Side-chain changes in a minibinder against a Streptomyces tetracyclin repressor-like protein

The target, a tetracyclin repressor-like C-terminal domain-containing protein from Streptomyces, or possibly one domain of it: MVTYGRDEVSRGTVFLVGVLTAHIIGQQDGGGADRLDPLSDLIPAVIRKLPSFELADPAQVPMVTGVLMAAAMGMNTVAWRDQFGTIPPKEALAHNFVLWLLADLFDSLVEQPSATDLLMRETFNSMTAEPG

The starting design, a 92-residue minibinder: MKKLIKKLAKIVAKQVVKQIKKGRDLELLLFQAYAAAVIFFGPEEVKEFFKELAKVLKEKLDELSEEAKEKLKEFIKLLKKEIKKMEEEEEQ

Computed backbone of the complex, before any changes:
Amino acid sequence: MVTYGRDEVSRGTVFLVGVLTAHIIGQQDGGGADRLDPLSDLIPAVIRKLPSFELADPAQVPMVTGVLMAAAMGMNTVAWRDQFGTIPPKEALAHNFVLWLLADLFDSLVEQPSATDLLMRETFNSMTAEPG
Amino acid sequence: MKKLIKKLAKIVAKQVVKQIKKGRDLELLLFQAYAAAVIFFGPEEVKEFFKELAKVLKEKLDELSEEAKEKLKEFIKLLKKEIKKMEEEEEQ
Repeated sequence: MVTYGRDEVSRGTVFLVGVLTAHIIGQQDGGGADRLDPLSDLIPAVIRKLPSFELADPAQVPMVTGVLMAAAMGMNTVAWRDQFGTIPPKEALAHNFVLWLLADLFDSLVEQPSATDLLMRETFNSMTAEPG
Repeated sequence: MKKLIKKLAKIVAKQVVKQIKKGRDLELLLFQAYAAAVIFFGPEEVKEFFKELAKVLKEKLDELSEEAKEKLKEFIKLLKKEIKKMEEEEEQ
């Protein structure tokens, strides 16, 4: 396994949160007026589940919400988060927990974990393939 | 530090078991466990975290169906492989 630093993993986690959020929102696209609204349903549902992780620090909820909002608006989540400086470890851990929750939600929406695996693997590959 | 390693290992173990039941790719699970450890403790504590994670996961084997048990055993083997690689690197 390649050794990555804390900042690299933290930024990668924020990026993956952005990608999964965008794809969850895309699953709701189809003209129906009936599924998860990103702003009133998706983000609150994720935030409500975050305390189920014992080590989730509630002080991190504002920045977690901000990253999720940025993703829901179609923004680059890493670029958005970079405005506020280095990602502290407790915040990065909260993003890691959010990533678990988003993967679980996407699995439920697509009803095939293999689709989630493919998305995450493709995203991970794009992060590590560094464009020249 | 030892207390926090055990705490995080229990949290991650619950997620690993949940995701294995769903058929999640084991290499992705390995990376997610790695990421949690690097984020919270730094890369130098990953070996001890993986040791504790493997211990907690072994305790959960008896709770699983035979199919899920076999996948969890495979994941534990991946953890042990990574631990061995890290131990070999430390001996240089």

The site is mostly helical. Target Phe53, Leu55, Leu93, Phe97 and Trp100 form a nonpolar surface, with Tyr4 and Val9 toward one side and the charged Asp104, Asp107, Asp117 and Arg121 toward another. The binder meets it mainly through helices 1 and 2 and the loop between them. All structures and outcomes here come from computation, with no laboratory measurement. Each candidate is compared with the parent sequence, meaning the best design up to that point.

The first candidate makes two changes in binder helix 2, E27K and F31L. Glu27 has no stable target contact, while Phe31 rests against target Tyr4 and Phe124. The pair is computed to be neutral and is not kept. Lys27 also finds no steady partner, and Leu31 retains only Phe124, while binder Tyr34 gains a hydrogen bond to the target Val2 backbone. The ring at position 31 appears dispensable here.

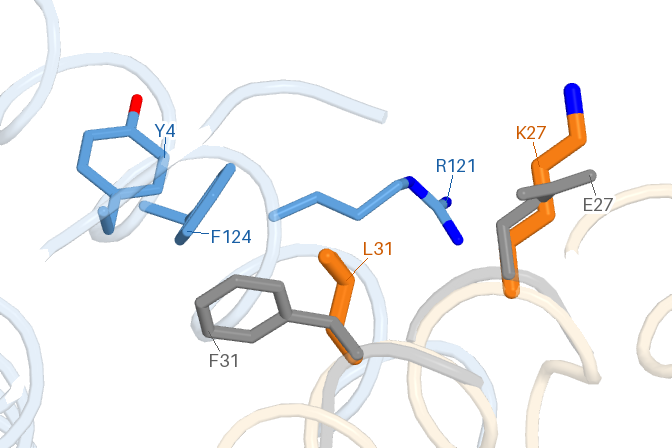
E27K and F31L near target Tyr4, Arg121 and Phe124, with old side chains gray, new ones orange and target residues blue. These views use one predicted model apiece and draw its polar contacts as dashes; some don't hold up in repeat predictions, and the text doesn't count them.

L8W and I11Y alter helix 1, where Leu8 touches target Leu55 and Phe97, and Ile11 touches both of these plus Phe53 and Glu54. The result is computed to be strongly unfavorable. The binder can no longer be placed with confidence, so its new contacts are unknown. Two large rings may be more than this patch can hold.

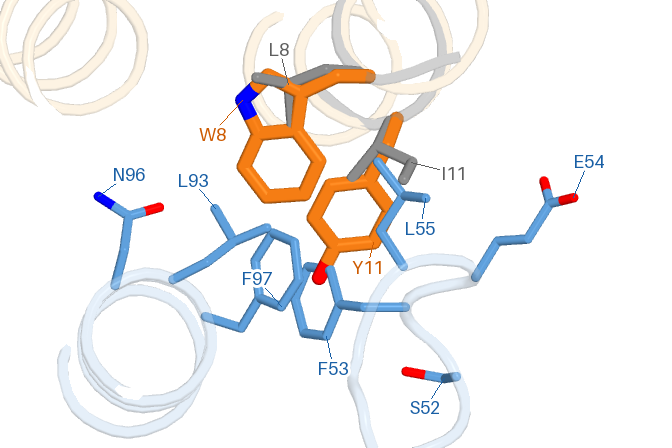
L8W and I11Y overlaid on the parent's pose, near target Phe53, Glu54, Leu55 and Phe97.

F40Y adds a hydroxyl to a helix 2 ring that lies against target Leu55 and Leu93. This change is computed to be favorable, and the candidate becomes the parent sequence. Tyr40 meets the same two leucines and shows no new hydrogen bond, so the contacts do not explain the gain.

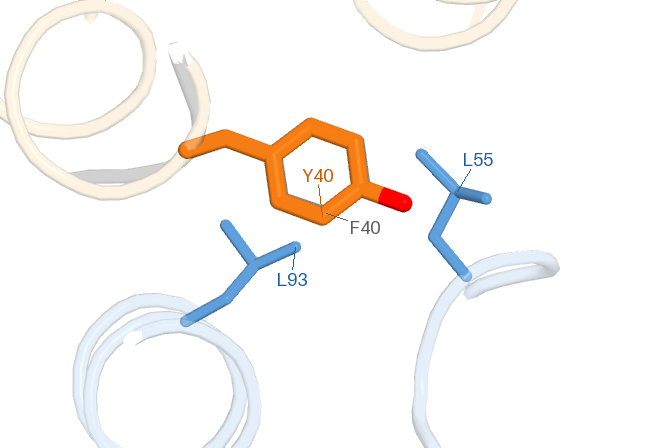
F40Y beside target Leu55 and Leu93.

The next candidate combines Q15E and L28A. Gln15, in helix 1, contacts target Phe53 and Trp100; Leu28, in helix 2, contacts target Asp117, Met120 and Arg121. Together they are computed to be strongly unfavorable. Glu15 keeps both aromatic neighbors, but Ala28 reaches only Asp117, and binder Lys22 loses its salt bridge to target Asp107. The cost could come from partly burying a charge, from removing leucine's nonpolar bulk, or from both.

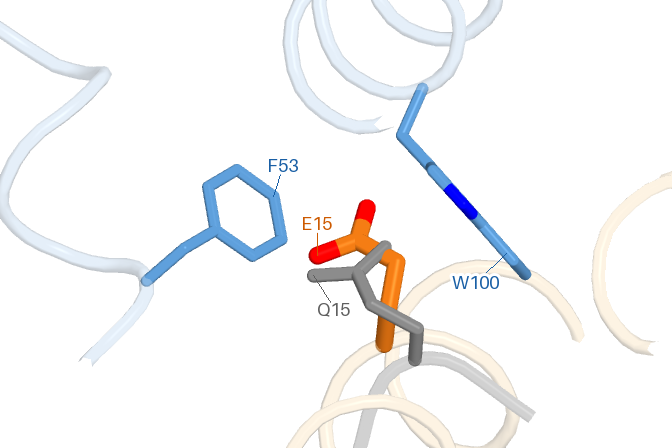
Q15E beside target Phe53 and Trp100.

I11V shortens the side chain facing target Phe53, Glu54, Leu55 and Phe97. It comes with I39F in helix 2, where Ile39 contacts target Val9, Ala92 and Leu93 and hydrogen-bonds to Arg6 through its backbone. The combination is computed to be unfavorable. Val11 keeps only Leu55 and Phe97. Phe39 spreads to Ser10, Thr13 and Asn96 but loses the Arg6 bond, so its extra contacts may reflect crowding.

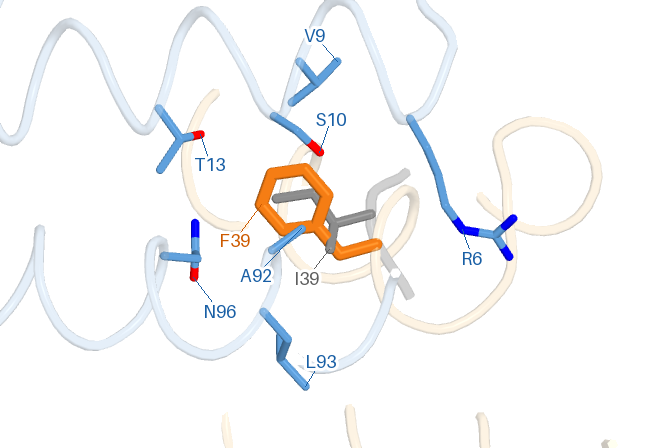
I39F among target Arg6, Val9, Thr13, Ala92, Leu93 and Asn96.

Another candidate pairs I11L, at the same helix 1 position, with Y34P in helix 2. Tyr34 lies against target Met1 and Tyr4 and hydrogen-bonds to the Tyr4 backbone. These changes are also computed to be unfavorable. Leu11 keeps all of isoleucine's partners except Glu54, whereas Pro34 touches only Met1. Proline is the likelier cause, since it gives up Tyr4 and tends to distort a helix.

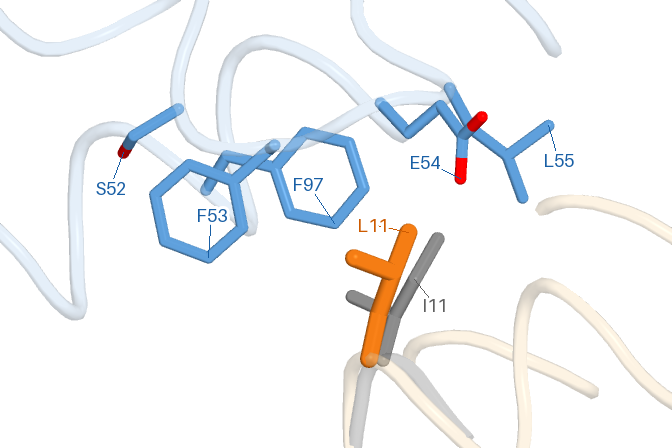
I11L near target Phe53, Glu54, Leu55 and Phe97.

Y34W and A35M enlarge adjacent helix 2 residues. Tyr34 has the target Met1 and Tyr4 contacts just described, and Ala35 only grazes target Val9 and Asn96. The pair is computed to be favorable, and both changes join F40Y in the parent sequence. Trp34 lies against Tyr4 and Val9, without the backbone hydrogen bond, and Met35 reaches Val9 and Leu16. Binder Glu27 also gains a salt bridge to target Arg121. Fuller coverage of the nonpolar surface around Val9 plausibly helps, though neither change is tested alone.

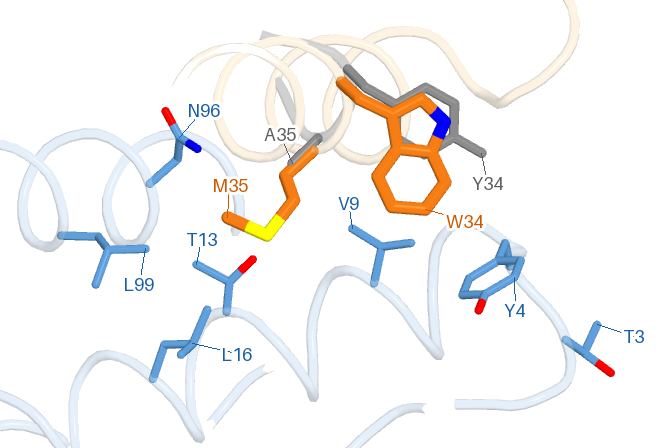
Y34W and A35M near target Tyr4, Val9, Leu16 and Asn96.

Q19M and I39V follow. Gln19, in helix 1, touches target Trp100 and hydrogen-bonds to Asp104. Ile39 at this stage contacts target Val9, Ser10, Ala92, Leu93 and Asn96, with its backbone bonded to Arg6. This candidate is computed to be favorable, and both changes are carried forward. Met19 lies against Trp100 and Asp104, and binder Lys22 gains a hydrogen bond to the Asp104 backbone. Val39 keeps only Val9, Ser10 and Ala92. A smaller residue may let helix 2 sit more comfortably, but the credit cannot be divided.

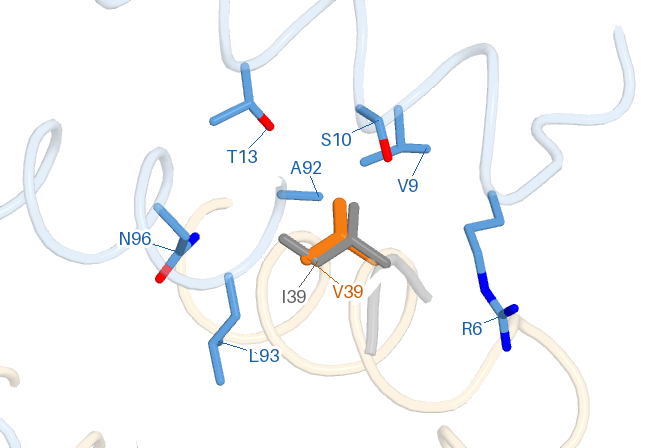
I39V near target Arg6, Val9, Ser10, Ala92 and Leu93.

K22Y replaces the helix 1 lysine that forms salt bridges with target Asp104 and Asp107, and V39Q replaces the valine beside target Val9, Ser10 and Ala92. The outcome is computed to be strongly unfavorable. Tyr22 only skims the two aspartates. Gln39 keeps valine's neighbors and adds hydrogen bonds to Thr13, Asn96 and the Ala92 backbone. These may not repay the cost of fitting a longer, polar side chain into a tight space, and the lost salt bridges could also contribute.

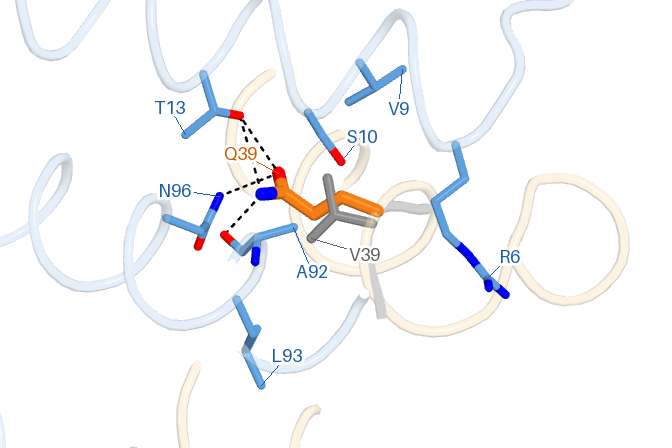
V39Q among target Val9, Ser10, Thr13, Ala92 and Asn96.

M19R and A36D introduce two charges. Met19 contacts target Trp100 and Asp104, while Ala36, in helix 2, lightly brushes target Leu93 and Asn96. The effect is computed to be neutral, and the parent sequence stands. Arg19 forms a salt bridge with Asp104 and a hydrogen bond to the Trp100 backbone, and Asp36 hydrogen-bonds to Asn96 and Trp100. The new bonds may merely offset the cost of stripping water from charged groups.

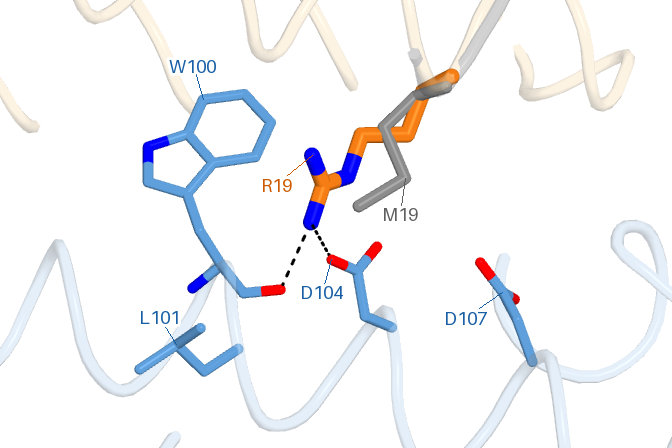
M19R near target Trp100, Asp104 and Asp107.

K22L and V39M put nonpolar residues in place of the lysine paired with target Asp104 and Asp107 and the valine next to target Val9, Ser10 and Ala92. This pairing is computed to be strongly unfavorable. Leu22 makes only glancing contacts. Met39 extends to Thr13 and Asn96 and restores the backbone bond to Arg6. As with glutamine, a longer residue at 39 touches more of the target in a poorer design, which suggests limited room.

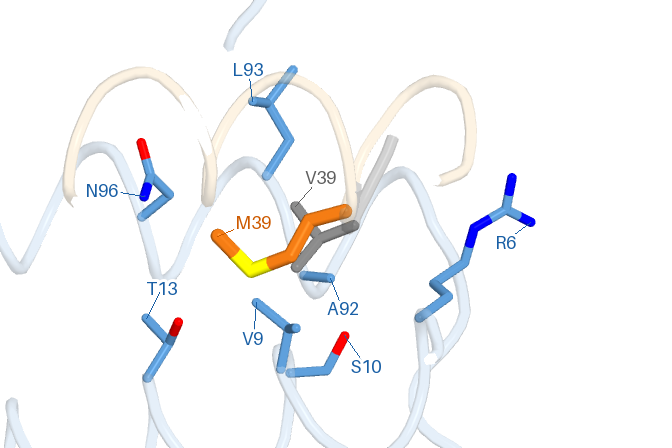
V39M among target Arg6, Val9, Thr13, Ala92 and Asn96.

I11F and V39F place rings at two aliphatic positions, one facing target Phe53, Glu54, Leu55 and Phe97, the other target Val9, Ser10 and Ala92. The candidate is computed to be strongly unfavorable, and no reliable binding arrangement emerges. Excess bulk at either position is a reasonable explanation, consistent with the earlier aromatic changes at both.

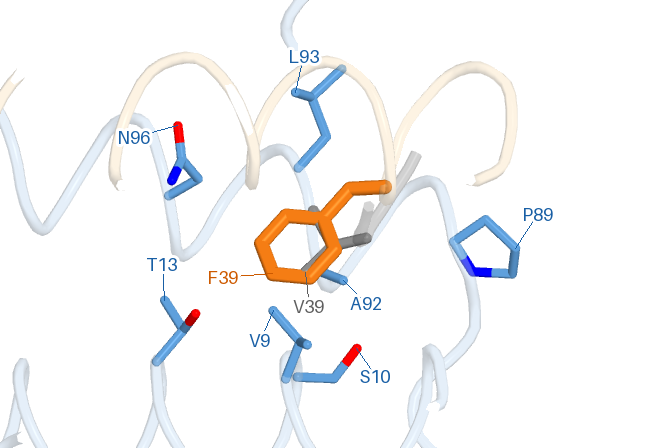
V39F near target Val9, Ser10, Thr13, Ala92 and Asn96.

K7E and I11V both lie in helix 1. Lys7 touches target Leu55 and forms a salt bridge with Glu54, and Ile11 contacts those two residues along with Phe53 and Phe97. The changes are computed to be neutral and are not adopted. Glu7 keeps only Leu55, while Val11 keeps every partner except Leu55. The salt bridge seems to matter little, perhaps because it is exposed to water.

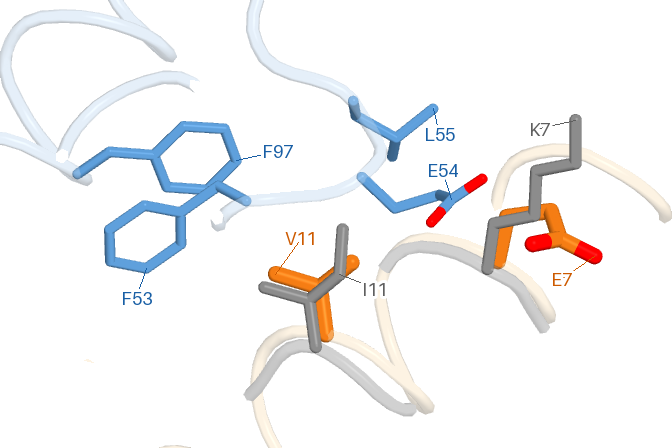
K7E and I11V near target Phe53, Glu54, Leu55 and Phe97.

M19R is then made alone, replacing the methionine against target Trp100 and Asp104. It is computed to be neutral, leaving the parent sequence in place. Arg19 again pairs with Asp104 and bonds to the Trp100 backbone, while binder Lys22 loses its hydrogen bond to the Asp104 backbone. One polar interaction may simply be traded for another.

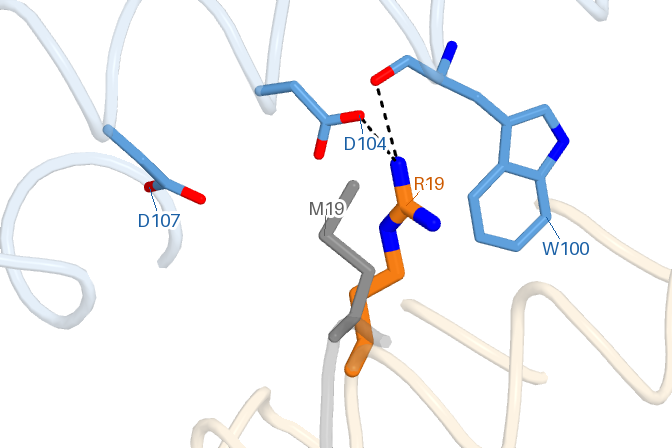
M19R beside target Trp100, Asp104 and Asp107.

K22P and R24M remove two positive charges. Lys22 pairs with target Asp104 and Asp107, and Arg24, in the adjoining loop, pairs with target Asp107 and Asp117 and touches Thr116. Their replacement is computed to be unfavorable. Pro22 has no lasting contact, Met24 only grazes Asp107, and binder Asp25 loses its backbone hydrogen bond to Asp117. The acidic patch probably needs some positive charge opposite it, although proline may also disturb the end of helix 1.

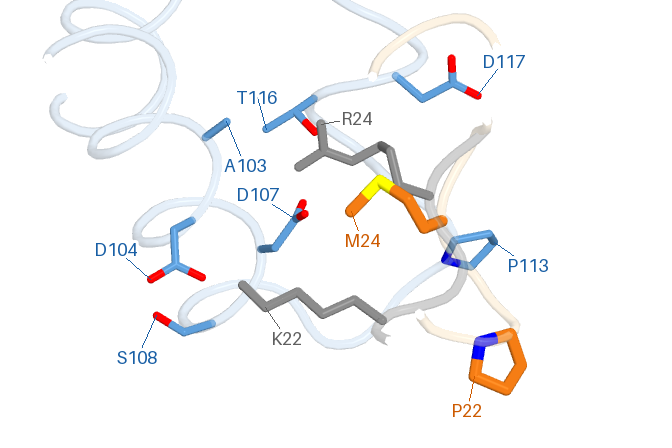
K22P and R24M near target Asp104, Asp107, Thr116 and Asp117.

I11V by itself trims one carbon from the residue contacting target Phe53, Glu54, Leu55 and Phe97. The change is computed to be neutral and is not retained. Val11 loses only Leu55, and the backbone of binder Gln32 gains a hydrogen bond to target Asn96. This tolerance points to I39F as the likelier liability in the earlier pairing with I11V.

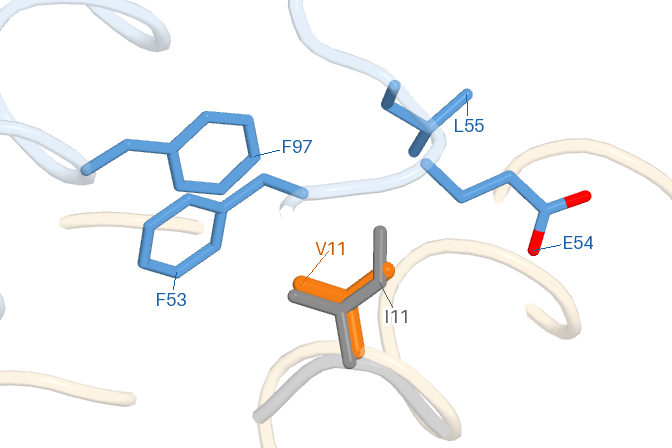
I11V beside target Phe53, Glu54, Leu55 and Phe97.

M19S and K22L replace the methionine against target Trp100 and Asp104 and the lysine paired with target Asp104 and Asp107. The candidate is computed to be neutral, so the parent sequence is unchanged. Ser19 scarcely reaches Trp100, and Leu22 merely brushes target Pro113. Neither original side chain appears essential, possibly because binder Lys18 and Arg24 remain available to the aspartates. By inference, V39M accounts for most of the earlier loss with K22L.

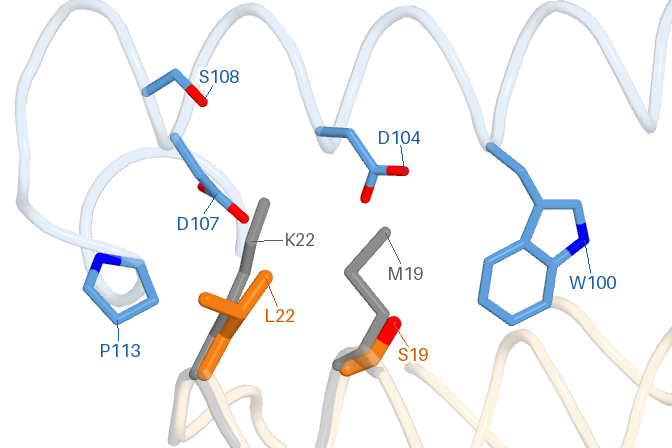
M19S and K22L near target Trp100, Asp104, Asp107 and Pro113.

V16Y and V39R enlarge two valines. Val16, in helix 1, makes marginal contact with target Trp100, and Val39 sits against target Val9, Ser10 and Ala92. The result is computed to be strongly unfavorable, and the complex cannot be modelled with confidence. A long, charged arginine probably fits poorly at 39, though Tyr16 may share the responsibility.

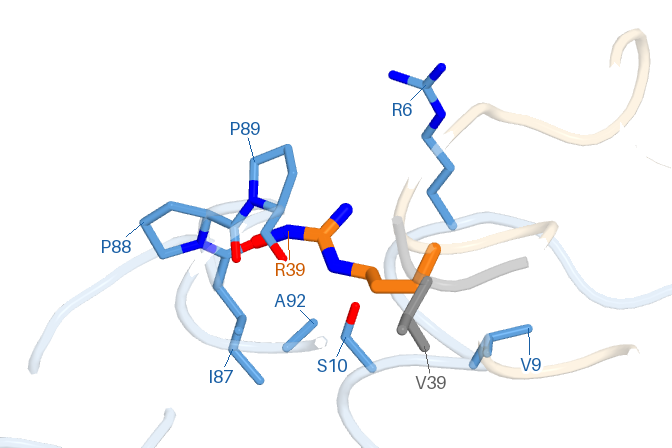
V39R near target Arg6, Val9, Ser10, Pro89 and Ala92.

The best design overall carries Q19M, Y34W, A35M, I39V and F40Y. It is computed to be far more favorable than the starting design, and its interface is predicted with confidence. Its sequence is: MKKLIKKLAKIVAKQVVKMIKKGRDLELLLFQAWMAAVVYFGPEEVKEFFKELAKVLKEKLDELSEEAKEKLKEFIKLLKKEIKKMEEEEEQ

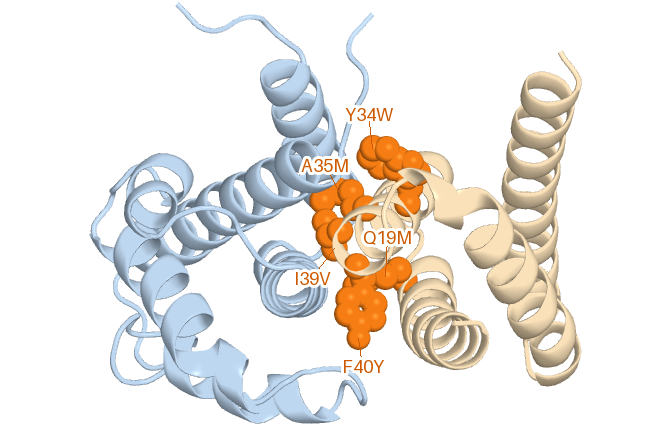
The final complex, with the target pale blue, the binder pale orange and side chains that differ from the start as orange spheres.

Against this target, the predictions favor a closely fitted nonpolar interface with a charged edge. In binder helix 2, they favor large hydrophobic residues, Trp34 and Met35, over target Tyr4, Val9 and Leu16. They also favor tyrosine at 40, which in the final model lies against target Pro89, Lys90 and Leu93. Position 39 appears to need a small aliphatic residue such as valine, since every candidate with phenylalanine, glutamine, methionine or arginine there fares worse, although each also carries a second change.

In binder helix 1, Leu8 and isoleucine or valine at 11 suit the target patch of Phe53, Leu55 and Phe97. Gln15 against target Trp100 and Leu28 against target Asp117 and Arg121 are best retained, as is positive charge facing the target aspartates, particularly Arg24. Binder positions 7, 19, 22, 27, 31 and 36 tolerate at least some replacements. The predictions argue against aromatic rings at 8 and 11, long side chains at 39 and proline in the contacting helices, and they show that extra contacts or hydrogen bonds alone do not ensure stronger computed binding.